# Designing a minibinder against a cotton pentatricopeptide repeat protein

The binder covered a mostly helical surface on a pentatricopeptide repeat-containing protein from Gossypium, where tyrosines and aliphatic side chains lay among charged and polar ones. Two helices of the 90-residue minibinder faced this patch.

Target sequence: MACAKLGILKLERIFHELSVNGLKPDVYTYVIMINGFCKEGLPDEAYQLFRSMGDNDCLPDRRCYNVIIQGYL

Starting binder: SNKANRTPKEREELKEDDRNLKLIEKAFAKAIKAGDRAKAAFLLDIYIRLAKHSGVKESLLAGLEPKKMSKDELIEALKYLKRVVKDFIN

Computed backbone of the complex, before any changes:
């Protein structure tokens, strides 16, 4: 619980701030978030975030694949 | 997707993709041996998505829905996909 309060809450605020300003995360923001979830021991959340990239017109690049594969495996 | 027209940069990118695809293949085998069908299905989904990103024609990937597959279907799907990827890269 403490890890979720520190790292993940900050990242979720970044997504919220972008959304309320009419902005969408870029691929780099997704890479940071996916890596953050993996490092916090939340690989299912990282996977769901990875799958959601298309909803924001964001196509995974090789960085995204490297992060999700390394983090989940 | 035309092998003869690949630039040096495209060849390096495909080498990286091939390494990742092989990592998924190994993890898939472990998941199957462990009886973890959900993990195997997840890994197959990532495999399909990476293959598409690498340039494999979507028509060769269509109709594969790992979440709906039994263990045996997942195994056969990966066997098929490994052949498709090998032919595409080589």
């Amino acid at each position: 619980m403490a890890c979720a309060k520190l790292g993940i809450l900050k990242l979720e605020r970044i997504f919220h701030e972008l959304s309320v300003n009419g902005l969408k995360p870029d691929v780099y923001t997704y890479v940071i978030m996916i890596n953050g979830f993996c490092k916090e021991g939340l690989p299912d959340e990282a996977y769901q975030l990875f799958r959601s990239m298309g909803d924001n017109d964001c196509l995974p690049d090789r960085r995204c694949y490297n992060v999700i594969i390394q983090g989940y495996l | 997707s035309n092998k003869a027209n690949r630039t040096p940069k495209e060849r390096e990118e495909l080498k990286e993709d091939d390494r990742n695809l092989k990592l998924i293949e190994k993890a898939f085998a472990k998941a199957i041996k462990a009886g973890d069908r959900a993990k195997a299905a997840f890994l197959l989904d990532i495999y399909i998505r990476l293959a598409k990103h690498s340039g494999v024609k979507e028509s060769l990937l269509a109709g594969l829905e790992p979440k709906k597959m039994s263990k045996d279907e997942l195994i056969e799907a990966l066997k098929y996909l490994k052949r498709v990827v090998k032919d595409f890269i080589n």

Nothing was tested at the bench, so all structures and effects on binding are model predictions. Each trial was compared with the incumbent, the best design up to that point. Residues belong to the binder unless labelled as the target's.

## Trial 1: N20→Q/I46→T

N20, in helix 1, hydrogen-bonded to target N66 and touched target I69. I46, in helix 2, rested against target Y47, F50 and I69. Predicted affinity was lower, and the variant could not be placed reliably. A longer amide may have misaligned the hydrogen bond, or threonine may have been too small and polar for its hydrophobic surroundings.

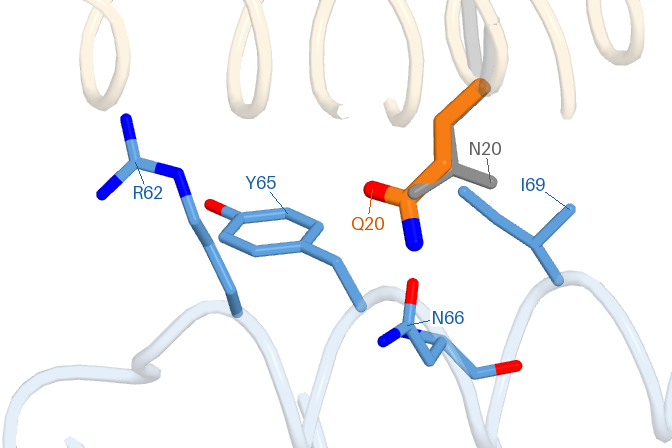
N20→Q overlaid on the earlier pose near target R62, Y65, N66 and I69, with the old side chain gray, the new one orange and target residues blue. In every panel, a dashed line is a polar contact in that particular model; some don't hold up in repeat predictions, and the text doesn't count them.

## Trial 2: D17→E/D45→V

D17, in helix 1, formed a salt bridge with target R62, while D45, in helix 2, hydrogen-bonded to target Y47. The pair was expected to hurt, and no dependable binding mode emerged. Glutamate lengthens the acid and valine cannot make a side-chain hydrogen bond, so either could have been responsible.

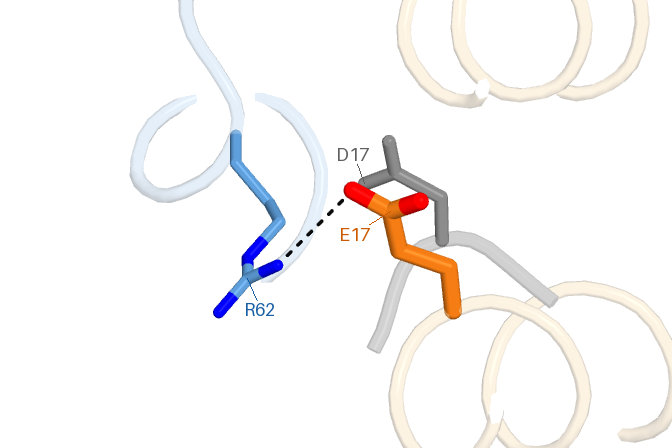
D17→E beside target R62.

## Trial 3: D17→Y

This substitution replaced the same acidic partner of target R62, with nothing else changed. The predicted effect was negative. The docking was too uncertain to interpret, but a bulky, neutral ring cannot form a salt bridge. Together with trial 2, this suggested a preference for a short acid.

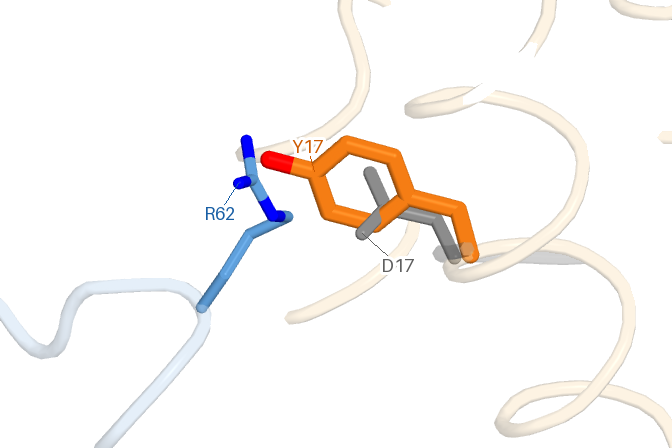
D17→Y beside target R62.

## Trial 4: E13→D

E13, in helix 1, met target R62 through a salt bridge, side-chain packing and a backbone hydrogen bond. Predicted affinity was essentially unchanged. Aspartate lost the hydrogen bond but kept the other contacts, so charge seemed to matter more than length. The incumbent stayed.

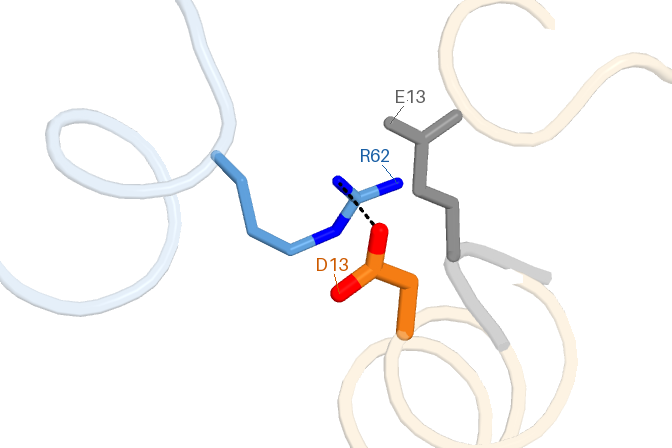
E13→D beside target R62.

## Trial 5: L50→R

L50, in helix 2, leaned on target Y65. Arginine was predicted to destabilize the complex and left its arrangement uncertain. It probably put a charge into a nonpolar contact, unfavorably close to the positive target R62.

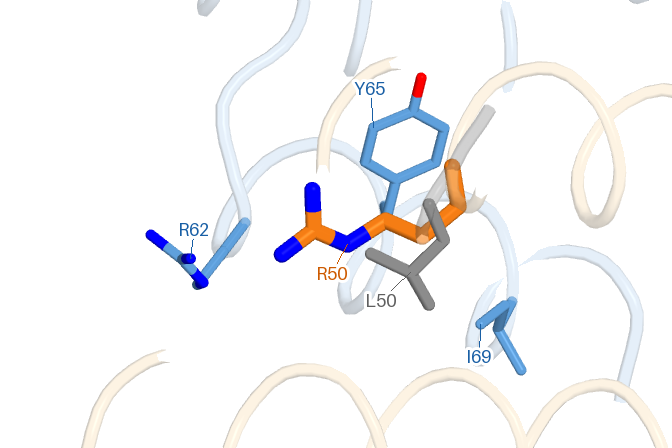
L50→R with target R62, Y65 and I69.

## Trial 6: N20→I

The asparagine bonded to target N66 and touching target I69 was now replaced alone. Isoleucine was expected to hurt, and gave no trustworthy pose. It cannot reproduce the hydrogen bond, and since glutamine had also appeared in a weaker design, both polarity and reach may matter here.

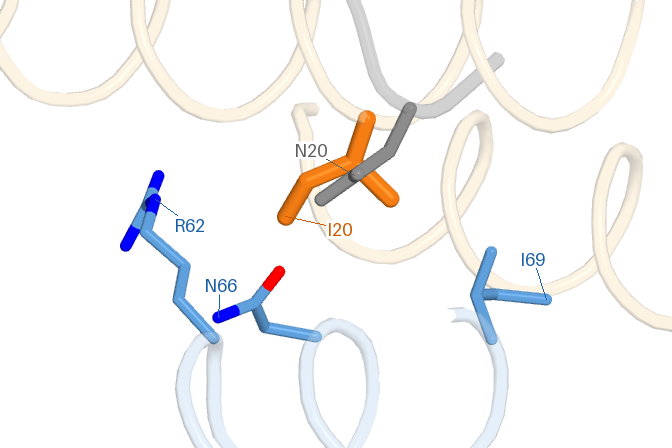
N20→I with target R62, N66 and I69.

## Trial 7: D18→L/H53→F

D18, in helix 1, had no lasting target contact, whereas H53, in helix 2, lay against target D61, R62 and Y65. Predicted affinity was higher, and both substitutions were carried forward.

F53 kept the same neighbors and L18 stayed off the target, while I46 lost touch with target F50. A less polar ring may suit target Y65 and the aliphatic stem of target R62. Leucine could also have steadied its helix, and the two effects were not separated.

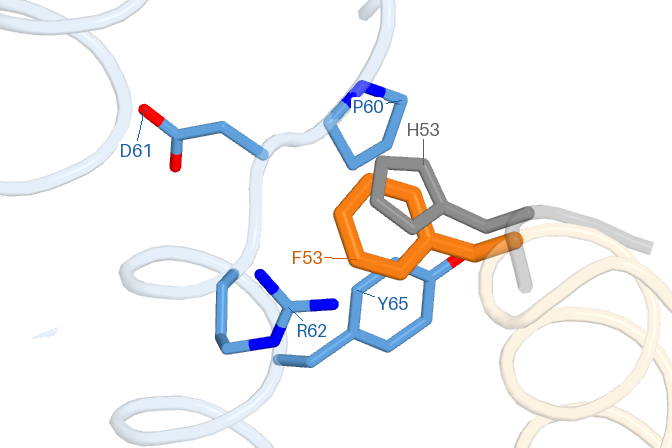
H53→F with target P60, D61, R62 and Y65.

## Trial 8: R49→F

R49, in helix 2, lay along target Y65 and made a backbone hydrogen bond with it, but also sat near the like charge of target R51. The predicted effect was strongly negative, with no reliable placement. Arginine's reach and hydrogen bonding apparently outweighed any repulsion, or the rigid ring did not fit.

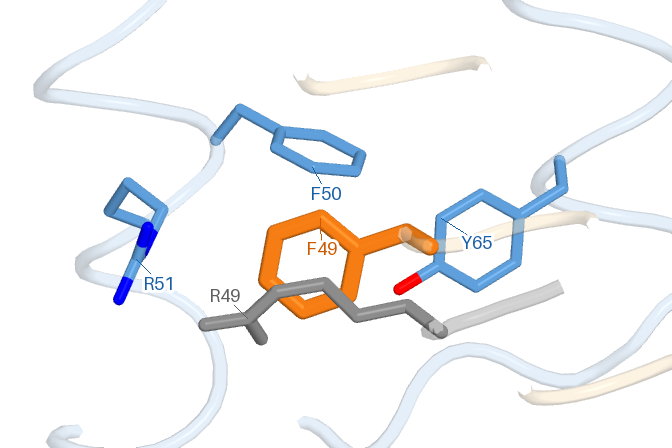
R49→F with target F50, R51 and Y65.

## Trial 9: E16→W

E16, in helix 1, touched target R62 and hydrogen-bonded to target N66. Tryptophan was expected neither to help nor to hurt, and was not kept. It only grazed those two residues, suggesting that the glutamate's contacts were dispensable.

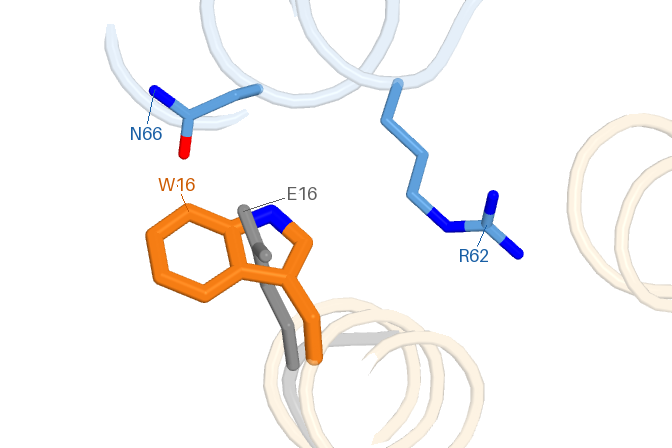
E16→W with target R62 and N66.

## Trial 10: A38→Q/K39→R

In helix 2, A38 made no persistent target contact and K39 just brushed target Y72. Together the substitutions were predicted to stabilize the complex, and both joined the incumbent.

R39 settled against target Y72 and hydrogen-bonded to its backbone, while Q38 lightly touched target D44. Arginine's flat guanidinium group offers more surface and more hydrogen-bond donors than lysine's amine. That could explain the gain, although a contribution from Q38 remained possible.

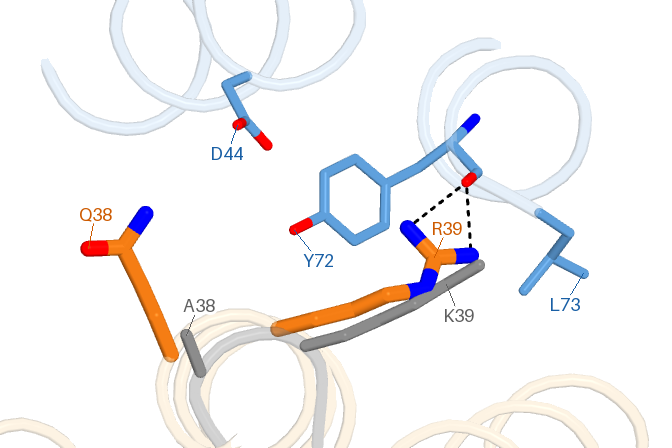
K39→R and A38→Q with target D44, Y72 and L73.

## Trial 11: D17→Y/R39→K

D17 held its salt bridge to target R62, and R39 had its new contacts with target Y72. Predicted affinity was much lower, and the pose became uncertain. Tyrosine at 17 had already been unfavorable alone, so the cost of returning to lysine could not be judged.

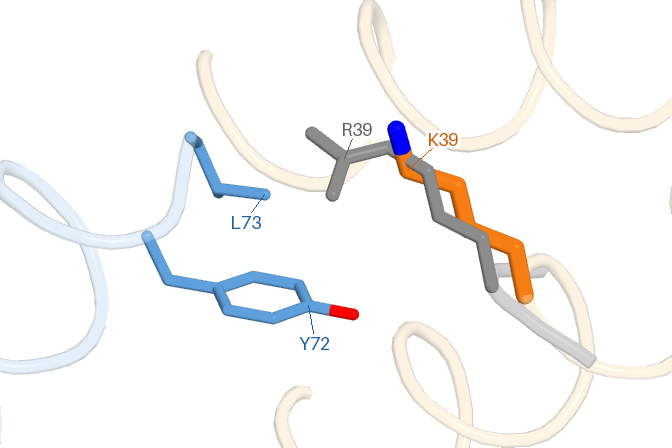
R39→K with target Y72 and L73.

## Trial 12: F42→Y/L43→P

In helix 2, F42 contacted target Y47 and Y72, and L43 also met target Y72. The predicted effect was about neutral, so the incumbent stood.

Y42 kept both partners and P43 touched target L73 instead. R39 lost its hold on target Y72, while L23 gained contact with target I69 and I24 with target L73. Proline usually strains a helix, but the gains may have offset the losses.

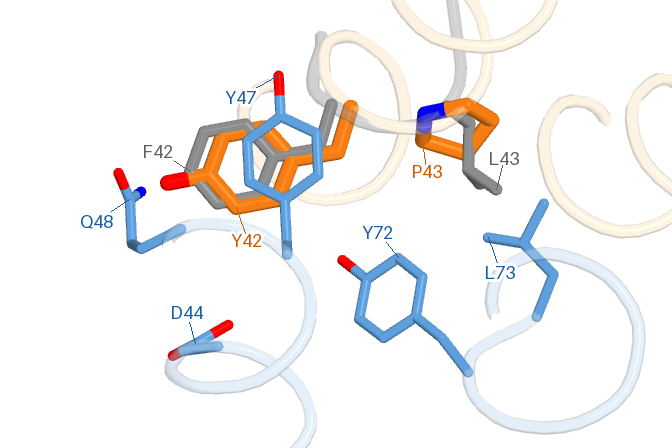
F42→Y and L43→P with target D44, Y47, Q48, Y72 and L73.

## Trial 13: K71→S

K71, in helix 3, had no sustained contact with the target. Serine was expected to help and was carried forward.

S71 did not engage the target either, yet the interface shifted. R39 gained a salt bridge with target D44, L23 reached target I69 and I46 reached target Y65. Target Y72 lost its backbone hydrogen bond with R39 and its contact with F42. The effect was presumably indirect, and the contacts did not reveal its cause.

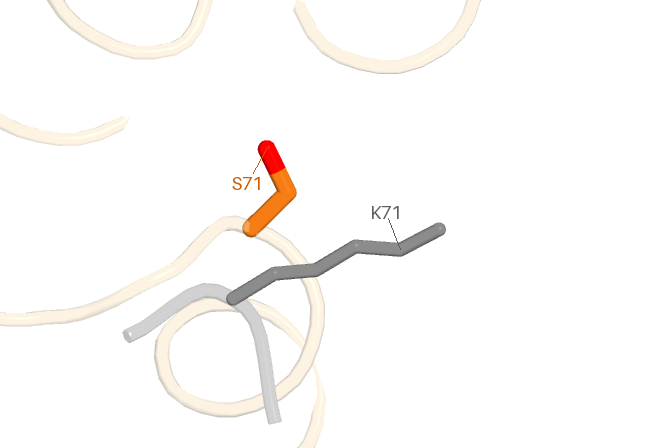
K71→S, with no target residue close enough to draw.

## Trial 14: E13→W/F42→M

E13 was salt-bridged to target R62, and F42 now rested on target D44 and Y47. This pair was predicted to destabilize the complex.

W13 touched target R62 without a salt bridge, and M42 retained only target Y47. R39 also lost its bridge to target D44, I46 left target Y65, and K67 approached the like-charged target R51. Losing either the acid or the ring could have been costly.

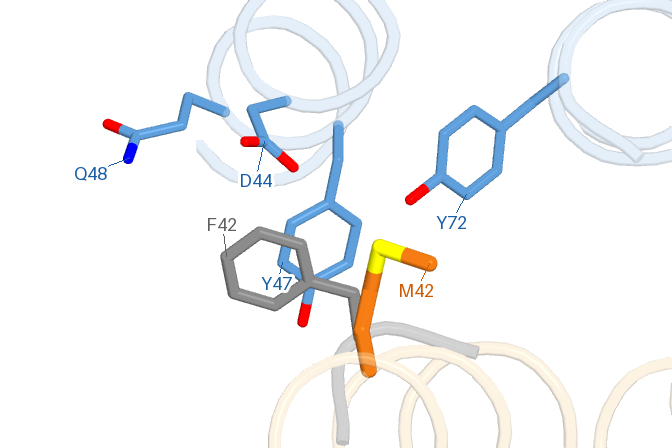
F42→M with target D44, Y47, Q48 and Y72.

## Trial 15: E13→H/A27→F

The acid pairing with target R62 was replaced again, along with A27, which touched target Y72 from helix 1. Predicted affinity was lower.

H13 hydrogen-bonded to target R62 but made no salt bridge. F27 reached target I69 and L73, while L23 lost target L73 and I46 lost target Y65. F42 traded target D44 for target Y72. The missing charge may have mattered, or the larger ring may have displaced its neighbors.

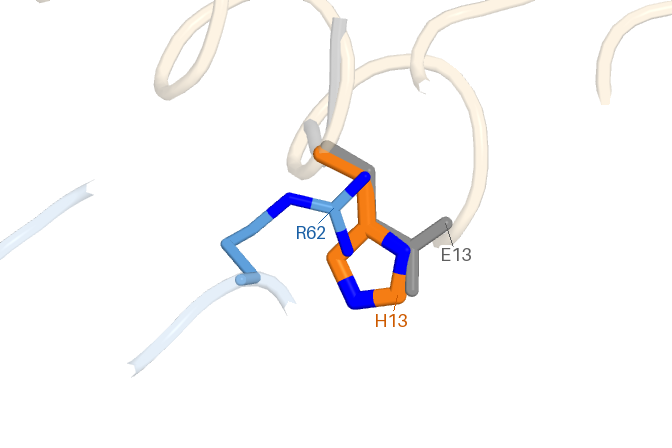
E13→H beside target R62.

## Trial 16: E16→D/D45→L

E16 contacted target R62 and N66. D45 was hydrogen-bonded to target Y47 and by now also salt-bridged to target R51. The substitutions were expected to hurt substantially.

D16 only skimmed target R62. L45 lay against target Y47, F50 and R51 but made neither polar bond, and R39 and F42 both lost target D44. Since position 16 had tolerated tryptophan, losing D45 was the likelier cause, though it was never changed alone.

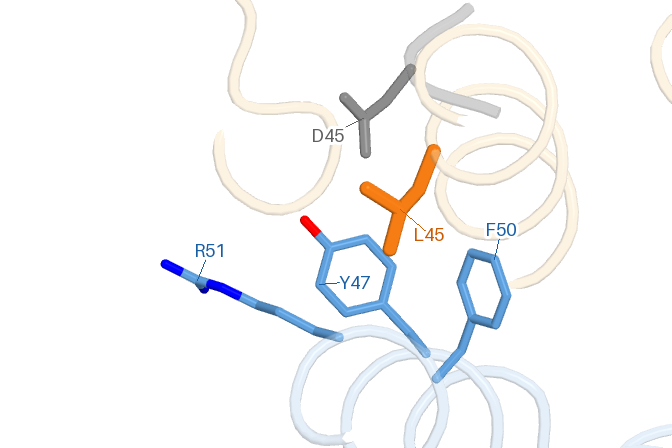
D45→L with target Y47, F50 and R51.

## The final design and what the predictions favor

The best design came from trial 13 and carried D18→L/A38→Q/K39→R/H53→F/K71→S. Its predicted affinity was far higher than the starting binder's, and its interface was modelled with confidence.

Final binder: SNKANRTPKEREELKEDLRNLKLIEKAFAKAIKAGDRQRAAFLLDIYIRLAKFSGVKESLLAGLEPKKMSSDELIEALKYLKRVVKDFIN

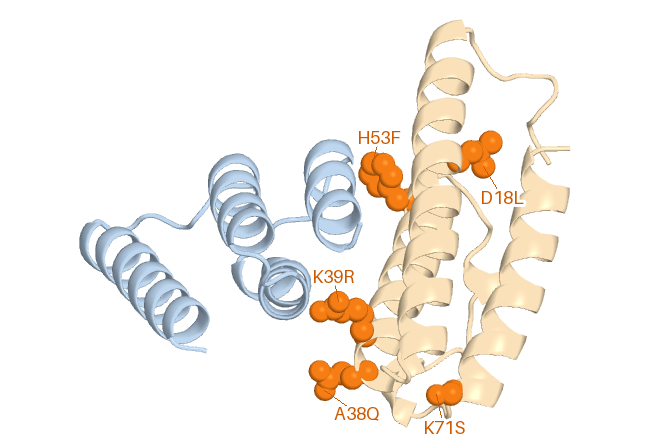
The final complex, with the target pale blue, the binder pale orange and side chains that differ from the start as orange spheres.

The predictions favor a hydrophobic center over target Y47, Y65, I68, I69 and Y72, covered by I46 with L23, I24, L43 and L50 around it. Aromatic rings appear to suit positions 42 and 53, and a small side chain position 27, although those positions changed only in pairs.

Around that center, they favor matched polar partners: aspartate at 17 and either acid at 13 for target R62, asparagine at 20 for target N66, and arginine at 49 along target Y65. Less directly, they support aspartate at 45 for target Y47 and R51, and arginine at 39 for target D44 and Y72. Position 16 appears more forgiving, and serine is preferred to lysine at 71, away from the interface.

The clearest things to avoid are phenylalanine at 49, arginine at 50, tyrosine at 17 and isoleucine at 20, each of which lowered predicted affinity on its own.